Mutating a minibinder against a winged helix-turn-helix protein

The target is a winged helix-turn-helix domain-containing protein from Gammaproteobacteria.

Target sequence: MKKKATPKSSQSRTKNANSVAAQHLRIEEALRANPAGLTTIELVEQYDILRPGSRINEMRWWLGMNIQSVRVSDTTAKGHSHRVVRYVLQPGKWKPSGPAGGNGV

Starting binder sequence: MSLEEMMRIIVEQIEKNTSLTVIKIEKTEDELEVTVKNKKGKQYTVYLSDELLEQFSEDPRTFNPILAMLRLLQ

Co-folded model of the target and the binder:
Amino acid sequence: MKKKATPKSSQSRTKNANSVAAQHLRIEEALRANPAGLTTIELVEQYDILRPGSRINEMRWWLGMNIQSVRVSDTTAKGHSHRVVRYVLQPGKWKPSGPAGGNGV
Amino acid sequence: MSLEEMMRIIVEQIEKNTSLTVIKIEKTEDELEVTVKNKKGKQYTVYLSDELLEQFSEDPRTFNPILAMLRLLQ
Repeated sequence: MKKKATPKSSQSRTKNANSVAAQHLRIEEALRANPAGLTTIELVEQYDILRPGSRINEMRWWLGMNIQSVRVSDTTAKGHSHRVVRYVLQPGKWKPSGPAGGNGV
Repeated sequence: MSLEEMMRIIVEQIEKNTSLTVIKIEKTEDELEVTVKNKKGKQYTVYLSDELLEQFSEDPRTFNPILAMLRLLQ
């Protein structure tokens, strides 16, 4: 007796625990629990976020979340200072500047 | 609110609400650069976008998460 094999390959490549939607929920919870914000490295290493910049951009534009990027660098010593992005959840909704940039002028 | 006035308020908020000292604040093309120094002598520069500044001018409470972040540096 023969049974046709039906490929269900989608489940082999997708992990619901780390789907984009699951990452969005995890980032939201993380940012609400951390009012000081989280760095890109913290999101990757502590919250298993695969591409934090992409996920944040989706949360801004798709979900309307007002997540601001704050760049910080250690400038104690002259030399190459690295700017690290820290994502901070702000009150209100994401309000892009629009096509004119900054102040509309 | 003028940029100069906003810069003064930001300096006041940081120095009132953290142990950091603001040693430089300067507006560049698209960002406000705020350099702070903690008691151990470490210096950090924080870059605040024009969007963040606009939100602050509309609602000063939007600076509270920035203060929380700065406390991590003190």

Every structure and effect described here comes from computational prediction, not measurement.

The first variant is Y47D+T62V+L73K, with the starting binder as the reference. Binder Y47, on strand 3, contacts target R71, S73 and R83; on helix 3, T62 meets target Q90 and P91, and L73 grazes target V72. Predicted binding falls sharply, so the reference stays. D47 retains only R71, V62 loses P91, and K73 sits near target R86. Lost packing and repulsion between positive charges may both contribute.

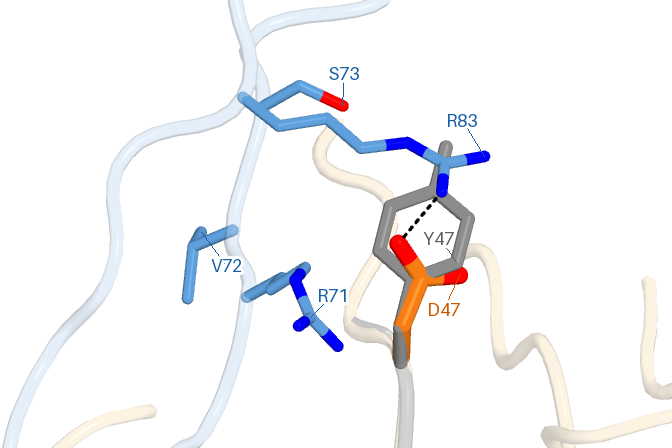
Y47D beside target R71, V72, S73 and R83, with the old side chain gray, the new one orange and target residues blue. Dashes in these pictures mark polar contacts in a single prediction; the description keeps to bonds found in a majority of the models.

Next comes E31D+Y47W+L73Q. Binder E31, on strand 2, forms a salt bridge with target R71, which Y47 also touches, while L73 skims target V72. The model estimates little change in binding, and the reference stands. D31 keeps the bridge, W47 lies against target R71, V72 and S73, and Q73 makes no lasting contact. Preserving the charge and the aromatic ring probably preserves their roles.

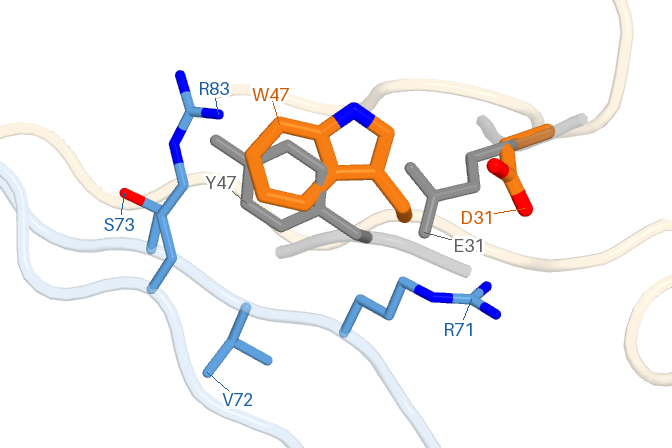
Y47W and E31D with target R71, V72, S73 and R83.

In Q43R+L52I+L73Y, binder Q43 on strand 3 pairs its backbone with target T75 and T76, L52 on helix 2 rests against target Q68, and L73 hardly reaches target V72. This variant is predicted to be a stronger binder and becomes the reference. R43 and I52 repeat the old contacts, while Y73 presses against V72 and hydrogen-bonds to target R86. A ring tipped with a hydroxyl seems suited to this partly greasy, partly polar patch, though its contribution is not isolated.

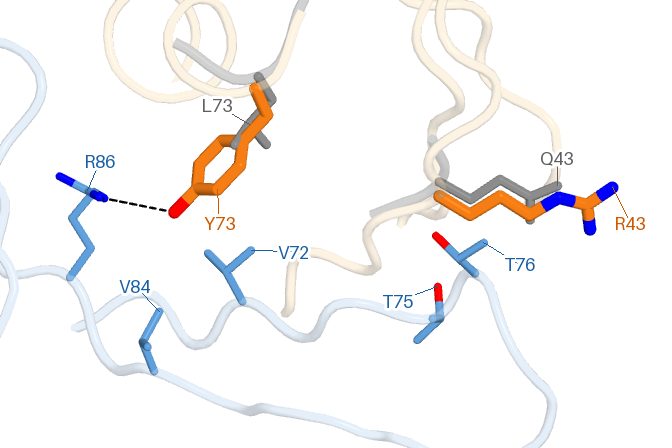
Q43R and L73Y with target V72, T75, T76, V84 and R86.

R43N+E51Q+E58A changes binder R43, beside target T75 and T76, and two helix 2 residues: E51, hydrogen-bonded to target S97, and E58, salt-bridged to target K95. It makes predicted binding about the same and is not kept. N43 loses T76 and A58 loses the bridge, but Q51 reaches target Q68, W94 and the K95 backbone. Gains and losses may cancel.

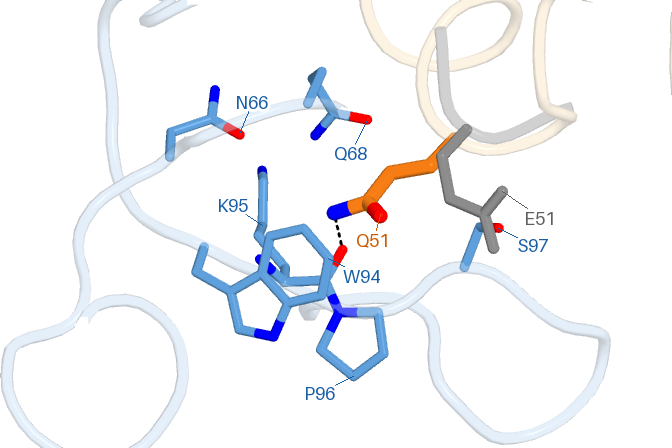
E51Q with target N66, Q68, W94, K95, P96 and S97.

E31R+V46A+Y73A alters the binder's bridge to target R71, the strand 3 valine against target V72, and the tyrosine spanning target V72 and R86. Against the reference, expected binding is far weaker, and the variant is dropped. The model cannot place it reliably, so its contacts are unknown. Plausibly, R31 repels R71 while the two alanines together leave V72 poorly covered.

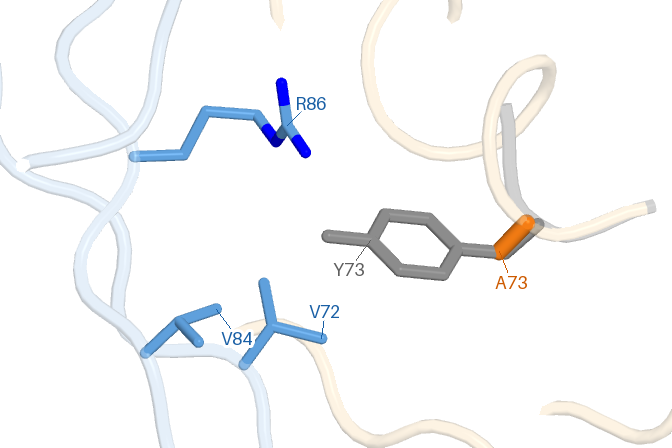
Y73A, overlaid on the reference's pose, with target V72, V84 and R86.

T62V+I66V+L72N lies entirely in helix 3, where binder T62 meets target Q90 and P91, I66 brushes target V70 and Q90, and L72 leans on target A36. Predicted binding drops steeply, leaving the reference in place. V62 again loses P91, V66 has no stable contact, and N72 only grazes target A36 and R86. Smaller or more polar side chains probably loosen this helix's fit.

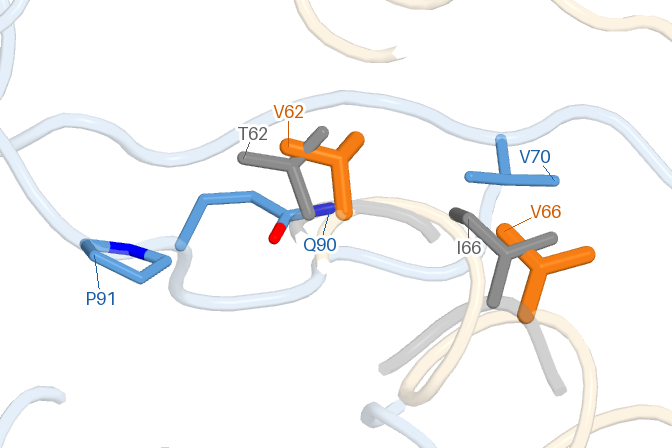
T62V and I66V with target V70, Q90 and P91.

E31D+V46E+Y47L changes binder E31 and Y47, both partners of target R71, and V46, against target V72. The model estimates greatly diminished binding, so nothing carries forward. No dependable complex emerges. Since D31 was tolerated earlier, the likelier causes are a charge against hydrophobic V72 and the missing ring at 47.

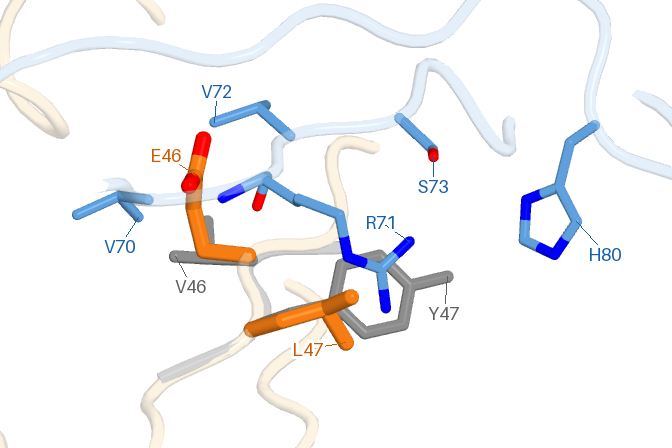
Y47L and V46E, overlaid on the reference's pose, with target V70, R71, V72, S73 and H80.

R43Y+E51K+E58F replaces the binder residues that meet target T75 and T76, S97, and K95, respectively. The variant is a weaker predicted binder than the reference and is set aside. Y43 loses its hydrogen bonds to T76, F58 has no lasting partner, and binder Y44 leaves target D74. K51 makes the same contacts as Q51 did, but trading acids for a lysine and a ring may be unfavorable near positive K95.

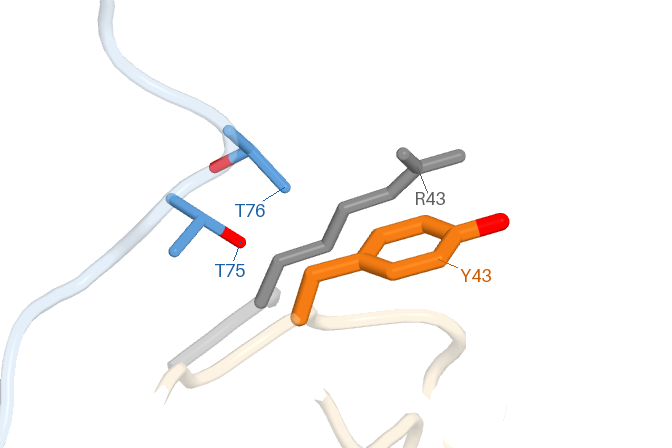
R43Y with target T75 and T76.

In V46Q+Y47Q+I52L, the original binder residues touch target V72, R71 and Q68, respectively. These mutations make predicted binding much weaker, and the reference holds. The variant's position on the target is uncertain. L52 merely restores the starting residue, which points to the glutamines: flexible, polar side chains probably substitute poorly for valine and tyrosine along the paired strand.

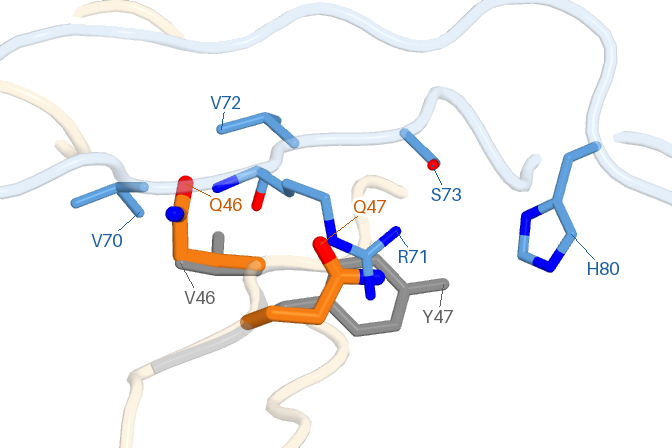
Y47Q and V46Q, overlaid on the reference's pose, with target V70, R71, V72, S73 and H80.

K42R+E51I+I52V changes binder K42, which bridges from strand 3 to target D74, along with E51 at target S97 and I52 at target Q68. Compared with the reference, computed binding is roughly equivalent, so the variant is not adopted. R42 keeps the bridge and touches target T76, I51 rests against S97, and V52 still meets Q68. Each replacement retains its partner, which may explain the tolerance.

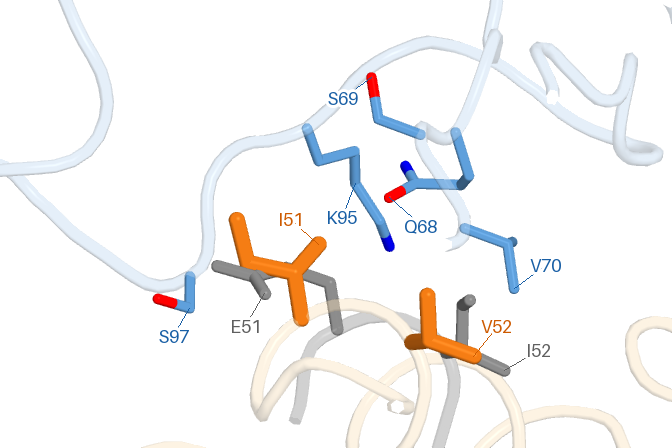
E51I and I52V with target Q68, S69, V70, K95 and S97.

E31A+K42Q+V46A targets the binder's salt bridges to target R71 and D74 and its packing against target V72. Predicted binding is essentially unchanged, and the reference remains. Both bridges vanish, and A46 only skims target V70, R71 and V72. The bridges therefore seem dispensable, and V46A alone is unlikely to explain the earlier drop with E31R+V46A+Y73A.

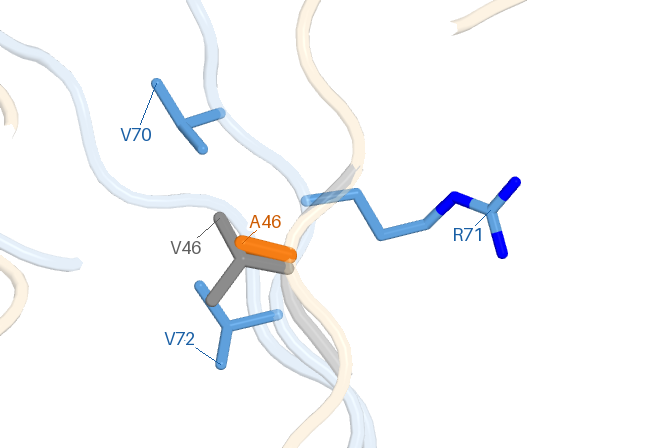
V46A with target V70, R71 and V72.

R43L+V46Y+I66P changes binder R43 beside target T75 and T76, V46 against target V72, and I66 near target V70 and Q90. The model estimates a large loss of binding, and the variant is discarded. It yields no trustworthy arrangement. Tyrosine may crowd a site that accepts valine or alanine, and proline, lacking a backbone NH, may distort helix 3.

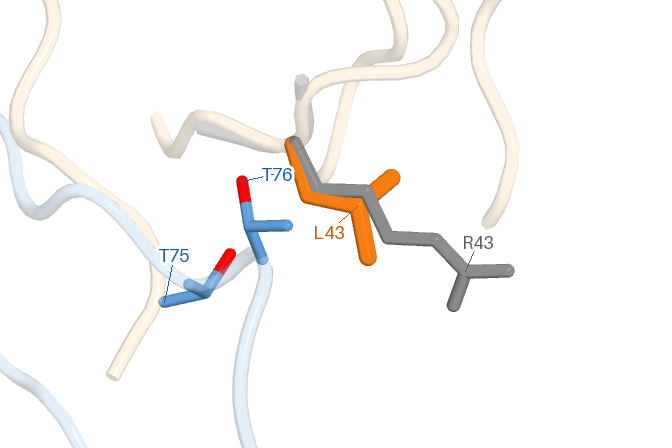
R43L, overlaid on the reference's pose, with target T75 and T76.

In E58R+I66D+L72M, binder E58 starts out bridged to target K95, I66 lightly touches target V70 and Q90, and L72 sits against target A36. This variant is predicted to be a far weaker binder, so the reference stays. Its docking is unresolved. R58 could repel K95, and D66 puts a charge at a hydrophobic position that may support the binder's own fold.

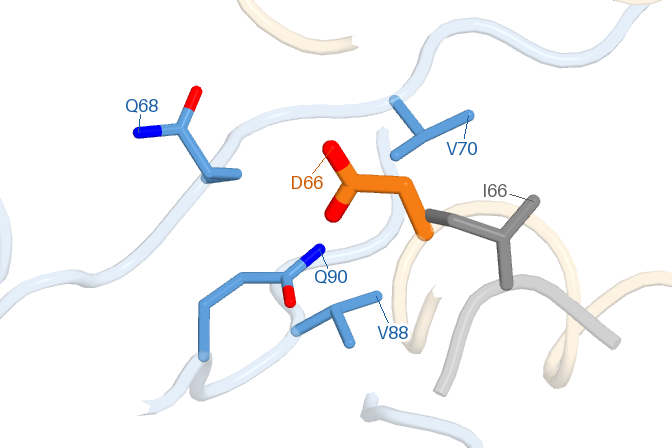
I66D, overlaid on the reference's pose, with target Q68, V70, V88 and Q90.

E31Y+Y47R+L72A replaces the binder's partners for target R71 and the leucine on target A36. It makes expected binding weaker and is not retained. Y31 has no lasting contact, R47 keeps R71 but approaches the like charge of target R83, and both A72 and binder A68 ease away from A36. Repulsion and thinner packing are plausible causes.

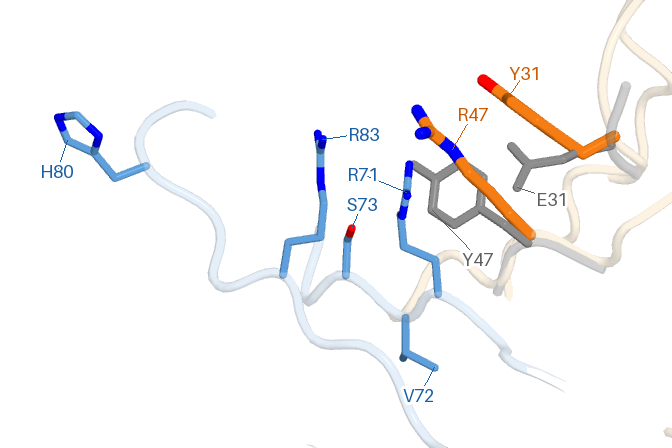
Y47R and E31Y with target R71, V72, S73, H80 and R83.

E29P+Y44S+E51N changes binder E29, a loop residue with no stable target contact, Y44, on strand 3 against target V72 and D74, and E51, hydrogen-bonded to target S97. Against the reference, predicted binding is stronger, and this variant becomes the new reference. N51 hydrogen-bonds to target Q68, S97 and the K95 backbone and rests against W94, while binder E54 gains S97. P29 stays out of contact, S44 only brushes target S73 and D74, and binder R43 loses T76. The short amide at 51 may fit especially well, but proline stiffening the loop or the smaller serine could also contribute.

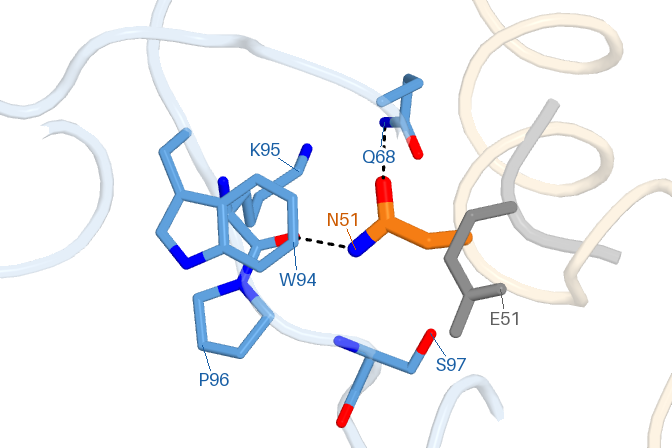
E51N with target Q68, W94, K95, P96 and S97.

K42R+Y47F+Q55N alters binder K42 at target D74, Y47 at target R71, and Q55, which hydrogen-bonds from helix 2 to target N66. Predicted binding is about level, so the reference is kept. R42 preserves the bridge, N55 switches to target Q90, and F47 keeps the R71 contacts, suggesting that the ring matters more than its hydroxyl.

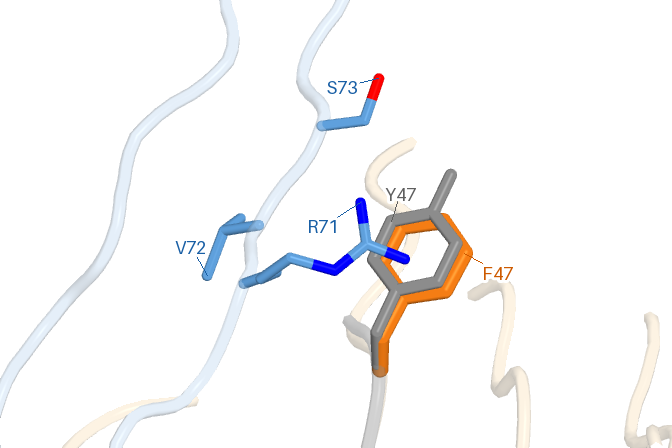
Y47F with target R71, V72 and S73.

The best design overall carries Q43R+L52I+L73Y and E29P+Y44S+E51N. It is predicted to bind more strongly than the starting binder, with a confidently modelled interface.

Final binder sequence: MSLEEMMRIIVEQIEKNTSLTVIKIEKTPDELEVTVKNKKGKRSTVYLSDNILEQFSEDPRTFNPILAMLRLYQ

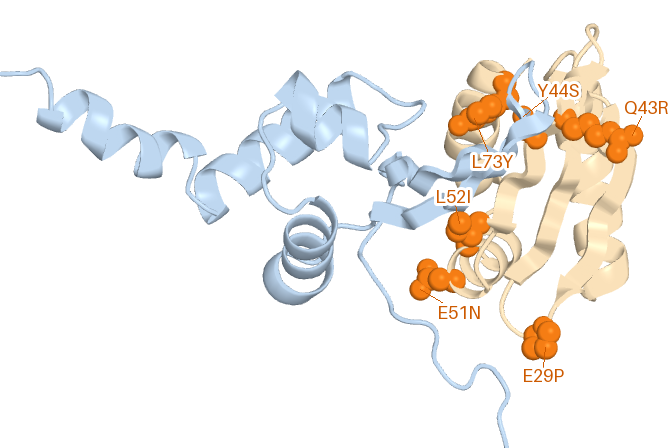
The final complex, with the target pale blue, the binder pale orange and side chains that differ from the start as orange spheres.

The predictions favor a binder that pairs strand 3, through T45 and Y47, with the backbone of target S73 and R71. They favor an aromatic ring at binder position 47 and a small hydrophobic residue at 46, facing target V72. On helix 3, they favor keeping T62 near target Q90, isoleucine at 66, and A68, M69 and L72 around target A36, with tyrosine at 73 reaching target V72 and R86. On helix 2, they favor asparagine at 51 among target Q68, W94, K95 and S97, and an aliphatic residue at 52. The salt bridges from binder positions 31, 42 and 58 appear individually expendable.

Because mutations were always combined, these preferences are inferences. The predictions argue against positive charges facing target R71, R83, R86 or K95, bulky or polar residues at binder position 46, losing the ring at 47, and shrinking, charging or kinking the hydrophobic face of helix 3.